# Editing a nanobody against a tetratricopeptide repeat protein

The target was a tetratricopeptide repeat protein from Streptomycetaceae: MPDRTEREGPVLHHLLTQDADLRMVPTDRAELAAAVDRLHEELSAGAAPGRTRVLTRWIGIGHLVLGNHDEARAFLRRALELAVADGDARAVVATGVNSGDAHRYAGDLPAADACYRSALDTARSACPELLDFALQHFGKHLAERGDLLGARAHLREALRLRDAKGDAELIGSTRDALDLVESRLRAAGGGGGA

The starting binder was a nanobody (VHH): EVQLQASGGGLVQAGGSLRLSCAASGRTSDIFATAWFRQAPGKEREFVTAIYWSSGYKSYTDSVKGRFTISRDNAKNTVYLEMNSLKPEDTAVYYCATRPGPKGSGAYNPADYDYWGQGTQVTVSS

Here is the predicted structure of the unmutated complex.
């Protein structure tokens, strides 16, 4: 899920949900597609530079969730360029994580890894308020590529940060991800009795 | 480096149908999206529809939704616009255009598109 603590507000949040593998999917595919079209319409009618970046990012997230992988990567790359040009560390982290998601959903795990690591570095140095968001998405990535111990470690750190924030929805999201990783660790070790 | 050839325009009675084609040649692997724009006499060029080359995701302006269908033939690097239930208000020169990626002006803005075909006239009589 895009981070609820994002300063841009909930642009498409009500149209997104998670599946059993903790990937974002549409609540209603047709409604999400229509909302993406309205974002394109607003962008095309002219927008201030800050709004242009926000619209470009959310169009990318919309395509990501719709499964339009090349479109998602292209829009998120452009949004990241705009965030960097603005010098906006929060936007750089948020969009960098979304770019990692786009590569991950498309199956390009090396490119996803690079995006997440860069976003984590920026969060640690310049935007600690989004470190939990970056850790959670990187943890999911590590789990997908089979690094279950690394996934658990990063998700536990995200959970500690989210516990300190006190946001029940974010805490629940991280616990769900940890539960999945713990289940996979048990399956990998299962079958042999001591 | 992309060349576009738009064709298929003509004169048709209201309620009729027409199919436009936009054939791409050159570096077609660089195409991110193809769009149709139209320009009626005395009006500015306006967005009609677009299709993304990779996903096939489609968008339409409200006035043509349900009547026009954009599609792509991968083997021929050609985009089609099937226009049904045509109205006199659809009379315009229709242009196809491509872009290699988003440029920040938005998918419905002509400024986002690098390569343009020649226009093809569509005239819908009462």
């Amino acid at each position: 899920m895009p981070d609820r603590t994002e300063r841009e507000g909930p642009v498409l949040h009500h149209l997104l949900t998670q599946d059993a593998d903790l990937r974002m999917v549409p609540t209603d595919r047709a409604e999400l597609a229509a909302a993406v079209d309205r974002l394109h319409e607003e962008l095309s009618a002219g927008a201030a530079p800050g709004r242009t970046r926000v619209l470009t990012r959310w169009i990318g997230i919309g395509h990501l969730v719709l499964g339009n992988h090349d479109e998602a990567r292209a829009f998120l790359r452009r949004a990241l360029e705009l965030a960097v040009a603005d010098g906006d560390a929060r936007a750089v982290v948020a969009t960098g994580v979304n770019s990692g998601d786009a590569h991950r959903y498309a199956g390009d795990l090396p490119a996803a890894d690079a995006c997440y690591r860069s976003a984590l570095d920026t969060a640690r140095s310049a935007c600690p308020e989004l470190l939990d968001f970056a850790l959670q998405h990187f943890g999911k990535h590590l789990a997908e590529r089979g690094d279950l111990l690394g996934a658990r470690a990063h998700l536990r750190e995200a959970l500690r940060l989210r516990d300190a924030k006190g946001d029940a929805e974010l805490i629940g999201s991280t616990r769900d991800a940890l539960d999945l990783v713990e289940s996979r660790l048990r399956a990998a070790g299962g079958g042999g009795g001591a | 480096e992309v060349q576009l050839q738009a064709s298929g325009g003509g004169l048709v009675q209201a309620g009729g149908s027409l199919r436009l084609s936009c054939a791409a040649s050159g570096r077609t692997s660089d195409i991110f999206a193809t769009a149709w724009f139209r320009q009626a006499p005395g009006k500015e060029r306006e967005f009609v529809t677009a299709i993304y080359w990779s996903s096939g995701y489609k968008s339409y302006t409200d006035s043509v939704k349900g009547r026009f269908t954009i599609s792509r033939d991968n083997a021929k690097n050609t985009v089609y616009l099937e226009m049904n239930s045509l109205k006199p208000e659809d009379t315009a020169v229709y242009y196809c255009a491509t872009r290699p990626g988003p440029k920040g002006s938005g998918a419905y803005n002509p400024a986002d598109y690098d390569y343009w075909g020649q226009g093809t006239q569509v005239t819908v009589s009462s």

The site was mostly helical. On one side, the binder's CDR1 and CDR2 met target Asn68, Asp70 and Glu71, with binder Tyr57 reaching across to target Ala33 and Asp37. CDR3 spanned from target Ala74, Phe75 and Arg78 to His40, Glu41 and Ser44.

All structures and outcomes here were computed, and none was measured. Each candidate was an edit of the incumbent, the best binder so far. Numbering runs sequentially along each chain, without an antibody scheme.

## Candidate 1: R99Y

Binder Arg99, in CDR3, only grazed target Phe75. With tyrosine there, the design ranked better and became the incumbent.

Tyr99 also just brushed Phe75, but contacts changed elsewhere. Binder Phe32 gained packing on target Asp70, and binder Pro102 on target Arg78. Binder Phe32 and Tyr52 both stopped packing on target Phe75, and Tyr52 lost its hydrogen bond to target His40. The benefit was probably indirect, through a resettling of the loops.

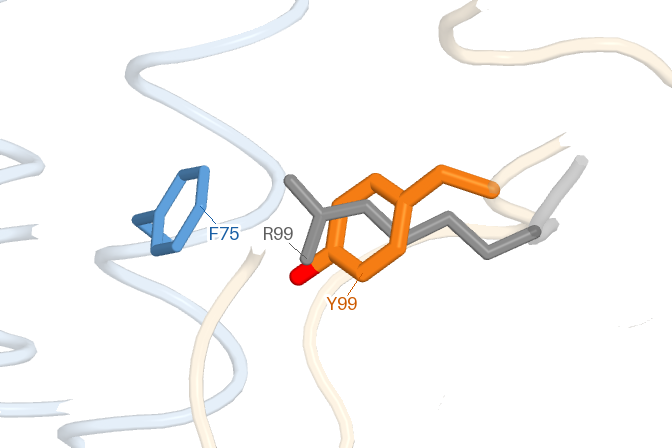
R99Y beside target Phe75, with the old side chain gray, the new one orange and target residues blue. In every panel, a dashed line is a polar contact in that particular model; the text counts only contacts that most of the models share.

## Candidate 2: S55K

In CDR2, binder Ser55 lay against target Asn68 and hydrogen-bonded to Glu71. Lysine was predicted to weaken binding greatly.

No reliable pose emerged. Although lysine complements glutamate in charge, its long chain probably could not reproduce serine's short-range bond.

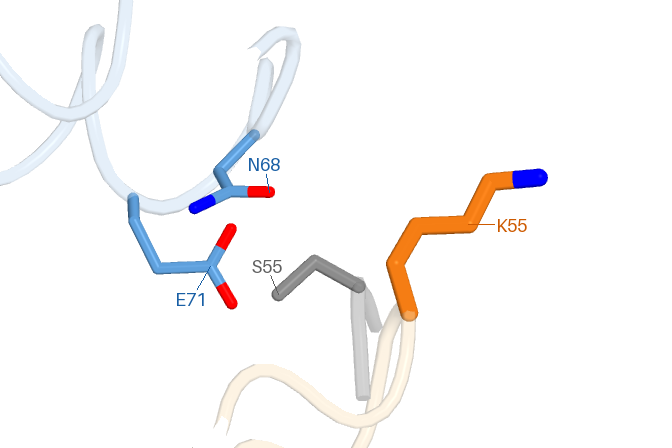
S55K overlaid on the earlier pose, with target Asn68 and Glu71.

## Candidate 3: Y52I

Binder Tyr52, also in CDR2, rested on target Glu71. The calculation strongly disfavored isoleucine.

The binder could not be placed with confidence. A short, branched side chain may be a poor substitute for a flat ring lying against the glutamate.

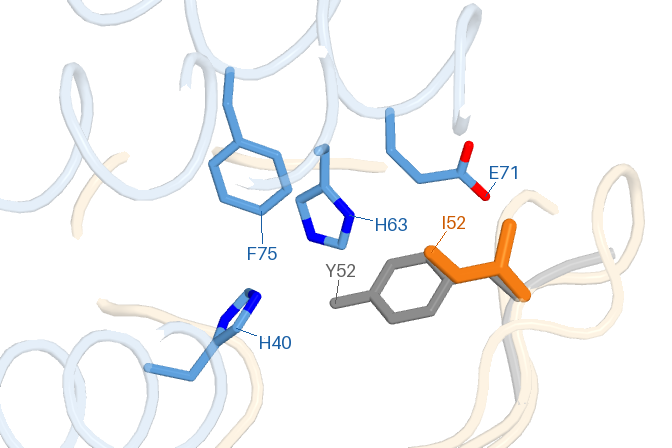
Y52I overlaid on the earlier pose, with target His40, His63, Glu71 and Phe75.

## Candidate 4: F32Y

The binder's CDR1 Phe32 packed against target Asp70, Glu71 and Ala74. Tyrosine ranked far worse.

Its pose was uncertain. The edit added only a hydroxyl, suggesting that this spot lacked either room or a partner for a polar group.

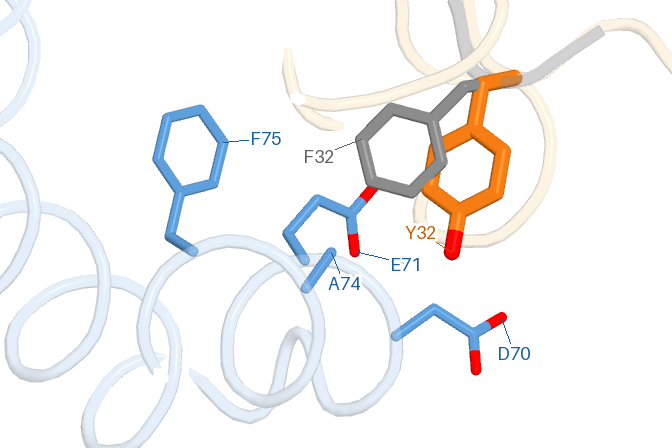
F32Y with target Asp70, Glu71, Ala74 and Phe75.

## Candidate 5: G104L

Binder Gly104, in CDR3, skimmed target Leu43, Thr52 and Arg78. Predicted binding was much weaker with leucine.

There was no dependable pose to inspect. Glycine allows backbone angles that other residues resist, and the loop may have relied on that freedom.

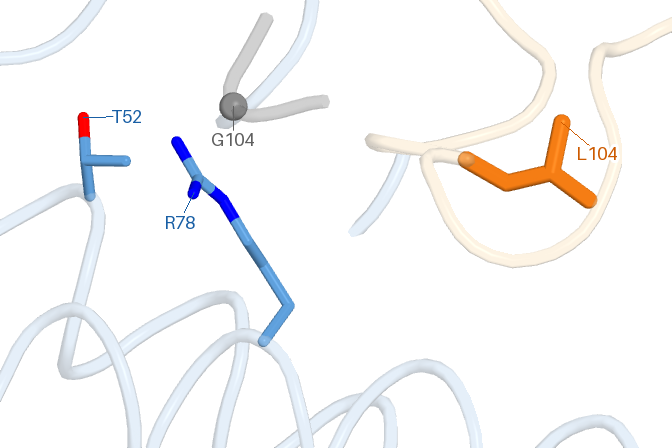
G104L overlaid on the earlier pose, with target Thr52 and Arg78.

## Candidate 6: P102L

Binder Pro102, in CDR3, sat against target Ala74, Phe75 and Arg78. Leucine was predicted to diminish binding sharply.

The pose shifted, and the Leu102 backbone hydrogen-bonded to target Arg77. Binder Phe47 and Tyr52 gained packing, but hydrogen bonds from binder Tyr57 to target Ala33 and binder Lys103 to target Arg78 disappeared, as did binder Tyr108's contact with target Glu41. Proline's ring probably both fitted the helix surface and held the loop in register.

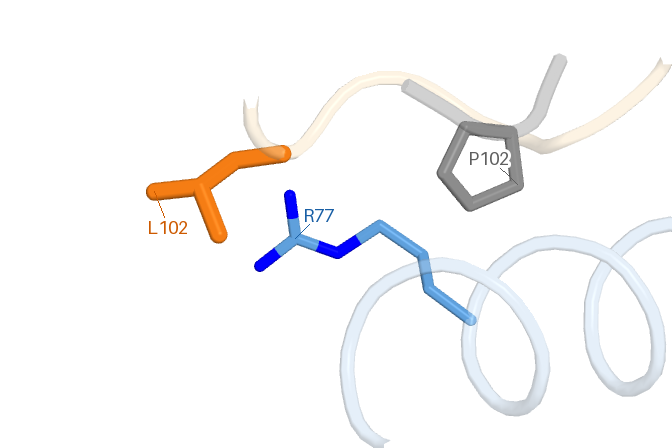
P102L with target Arg77, the old binder overlaid on the new pose.

## Candidate 7: S55H

Histidine replaced binder Ser55, the neighbor of target Asn68 and hydrogen-bond partner of Glu71. This candidate ranked far worse.

It gave no convincing placement. Histidine can form hydrogen bonds, but its ring presumably could not put a donor where the serine hydroxyl had been.

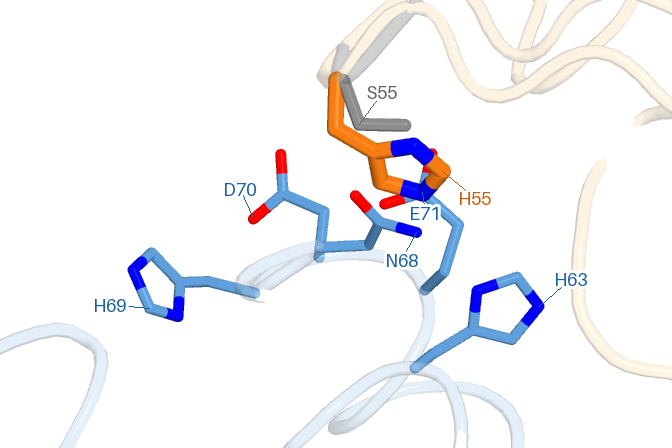
S55H overlaid on the earlier pose, with target His63, Asn68, His69, Asp70 and Glu71.

## Candidate 8: S54R

Binder Ser54, in CDR2, touched target Asp70 and hydrogen-bonded to it. Arginine was disfavored by the calculation.

Arg54 kept the packing and exchanged the hydrogen bond for a salt bridge. That charge pair may not have repaid the cost of desolvating and ordering a long, flexible side chain.

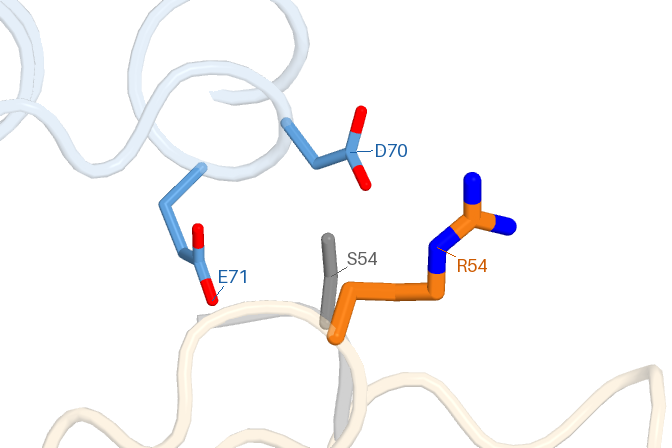
S54R with target Asp70 and Glu71.

## Candidate 9: G106Q

In CDR3, binder Gly106 made only glancing contact with target Leu43 and Ser44. Glutamine left predicted binding much weaker.

The pose was too uncertain to interpret. A side chain here may have crowded the end of the target helix or strained the loop.

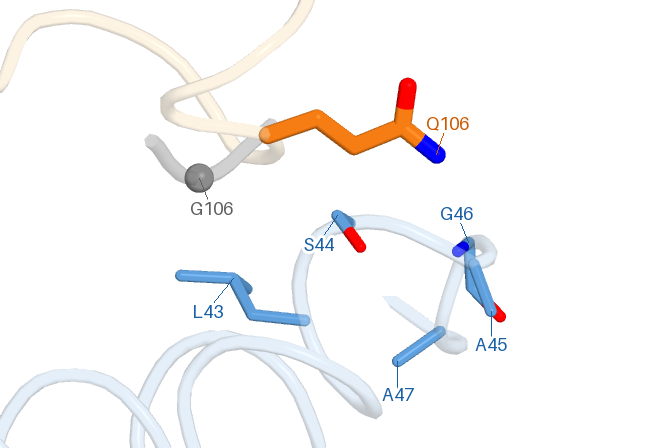
G106Q with target Leu43, Ser44, Ala45, Gly46 and Ala47.

## Candidate 10: S55Y

This edit put tyrosine where binder Ser55 met target Asn68 and Glu71. It was heavily disfavored by the calculation.

No trustworthy pose was found. Tyrosine retains a hydroxyl, but probably holds it too far from the backbone to make serine's bond to Glu71.

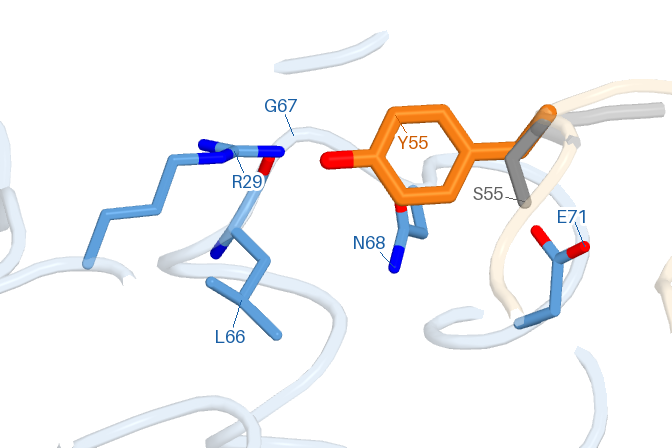
S55Y overlaid on the earlier pose, with target Arg29, Leu66, Gly67, Asn68 and Glu71.

## Candidate 11: S59Y

Binder Ser59, in CDR2, hydrogen-bonded to target Asp37. The tyrosine variant ranked worse.

Tyr59 leaned on target His40 instead, while binder Tyr52 regained contact with target Phe75. The added packing apparently did not compensate for the lost polar bond.

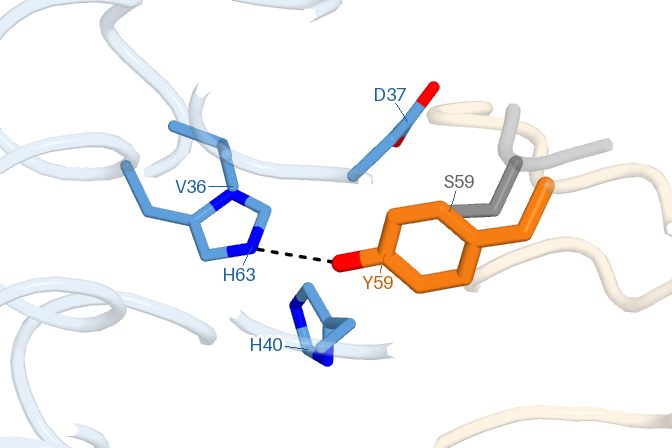
S59Y with target Val36, Asp37, His40 and His63.

## Candidate 12: P102G

Glycine removed the ring of binder Pro102, which lay on target Ala74, Phe75 and Arg78. Predicted binding became far weaker.

The binder had no well-defined placement. With both a larger and a smaller residue faring badly, proline's particular shape and rigidity seemed to matter.

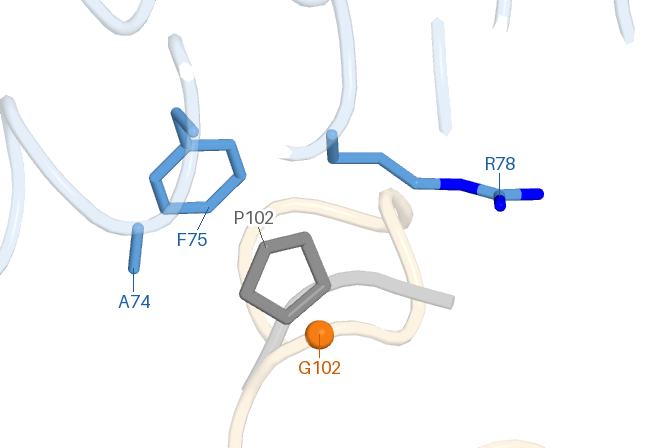
P102G overlaid on the earlier pose, with target Ala74, Phe75 and Arg78.

## Candidate 13: G104Y

Binder Gly104, in light contact with target Leu43, Thr52 and Arg78, became tyrosine. The edit was predicted to weaken binding.

Tyr104 merely grazed Arg78, adding no real packing. It cost less than the smaller leucine, so lost backbone freedom seemed a likelier shared cause than bulk alone. The contacts did not explain the gap between the two.

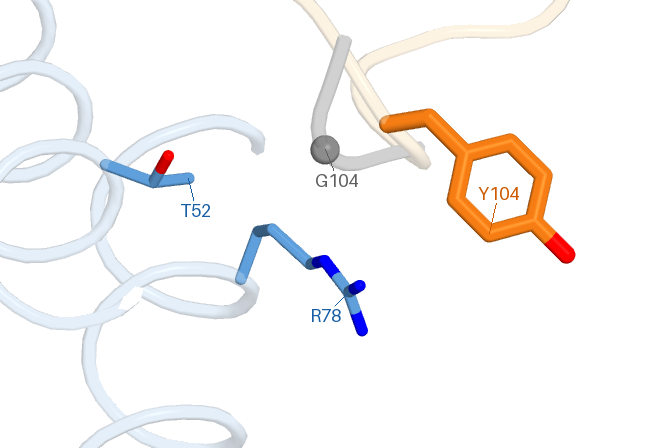
G104Y with target Thr52 and Arg78.

## Candidate 14: Y57V

Binder Tyr57, in CDR2, hydrogen-bonded to the target's Ala33 backbone and to Asp37, while packing against His63, Leu66 and Asn68. Valine ranked far worse.

The resulting pose was unreliable. Lacking the ring's reach and the hydroxyl, valine probably could not bridge these two parts of the target.

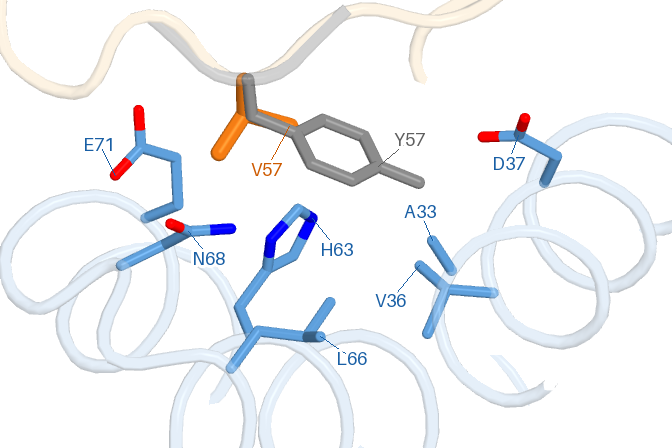
Y57V overlaid on the earlier pose, with target residues including Ala33, Asp37, His63, Leu66 and Asn68.

## Candidate 15: Y52F

Binder Tyr52 still rested on target Glu71. Phenylalanine was predicted to strengthen binding, and this candidate, retaining R99Y, became the incumbent.

Phe52 kept the same contact. Binder Ser55 gained a backbone hydrogen bond to target Glu71, and binder Asn109 gained packing on target Ser44. Taken with Y52I, this suggested that the ring mattered, whereas the hydroxyl, no longer bonded to target His40, had become a burden.

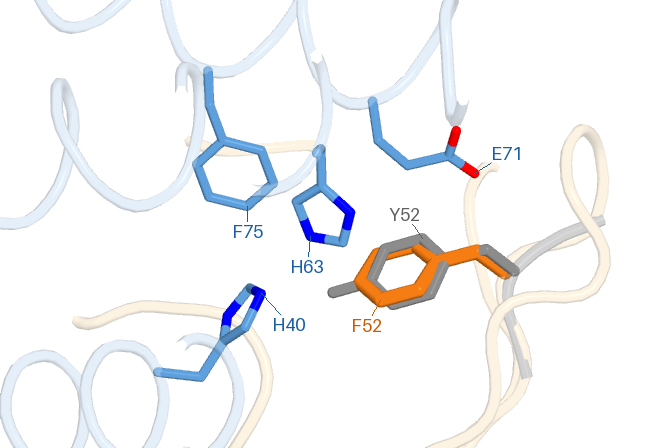
Y52F with target His40, His63, Glu71 and Phe75.

## Candidate 16: F32Y

In the new incumbent, binder Phe32 lay against target Asp70, Glu71 and Ala74. Tyrosine was predicted to diminish binding greatly.

As before, no credible pose resulted. Removing the hydroxyl at binder position 52 had apparently not made one acceptable at position 32.

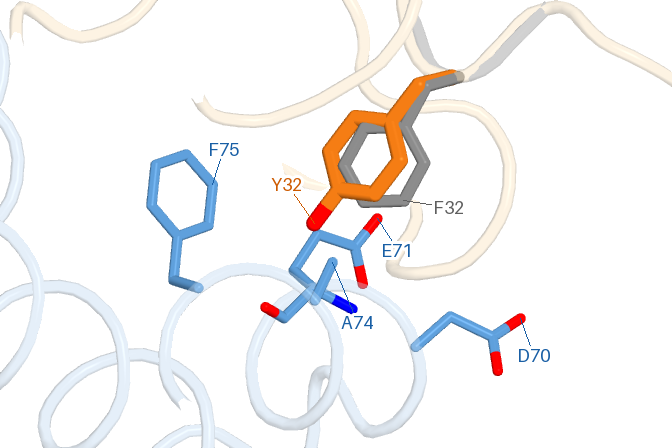
F32Y overlaid on the earlier pose, with target Asp70, Glu71, Ala74 and Phe75.

## Candidate 17: S55G

Binder Ser55 touched target Asn68 and now bonded to Glu71 through both side chain and backbone. The calculation strongly disfavored glycine.

The binder moved, leaving Gly55 scarcely touching Glu71. Binder Phe32 and Phe52 lost packing on that glutamate, and binder Ser54 on target Asp70. Binder Phe32, Tyr57 and Pro102 picked up target Phe75, His40 and Leu43, respectively. Small size alone was evidently insufficient, and serine's precisely placed hydroxyl best accounted for all the results at this position.

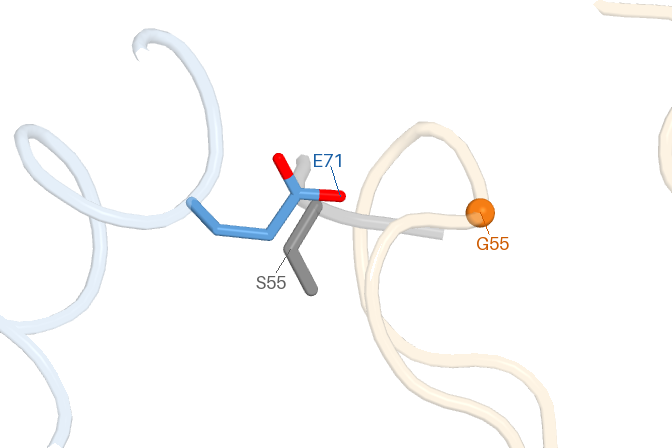
S55G with target Glu71, the old binder overlaid on the new pose.

## The final design

Candidate 15, carrying R99Y and Y52F, was the best overall and ranked far better than the start.

Its sequence was: EVQLQASGGGLVQAGGSLRLSCAASGRTSDIFATAWFRQAPGKEREFVTAIFWSSGYKSYTDSVKGRFTISRDNAKNTVYLEMNSLKPEDTAVYYCATYPGPKGSGAYNPADYDYWGQGTQVTVSS

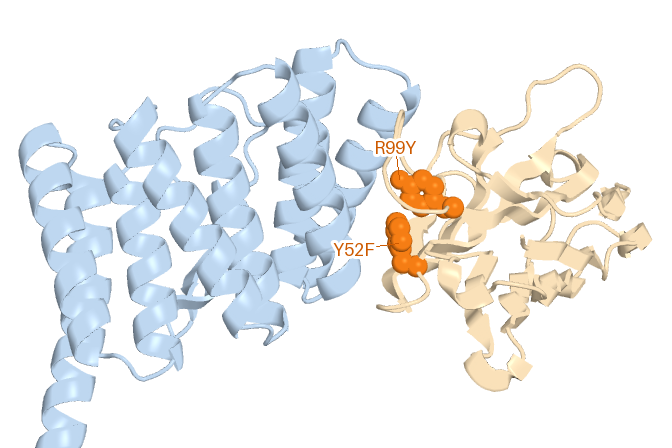
The final complex, with the target pale blue, the binder pale orange and the R99Y and Y52F side chains as orange spheres.

## What this target wants from a binder

The predictions favored short hydrogen-bonding side chains against the target's acids: binder Ser54 at target Asp70, Ser59 at target Asp37 and especially Ser55 at target Glu71. Around that glutamate they preferred plain aromatic rings, binder Phe32 and Phe52. Tyrosine suited binder position 57, where ring and hydroxyl both had partners.

In CDR3 they favored Pro102 against target Ala74, Phe75 and Arg78, glycines at 104 and 106, and tyrosine over arginine at 99. In the final model, binder Lys103 also bonded through its backbone to target Arg78, and binder Ser105, Tyr108 and Asn109 gathered around target Ser44, though none of these positions was edited.

The calculation disfavored enlarging the serines or glycines, even for a salt bridge or extra packing. It also disfavored removing the Ser55 side chain, replacing Pro102, swapping the rings at 52 or 57 for branched side chains, and adding a hydroxyl to Phe32.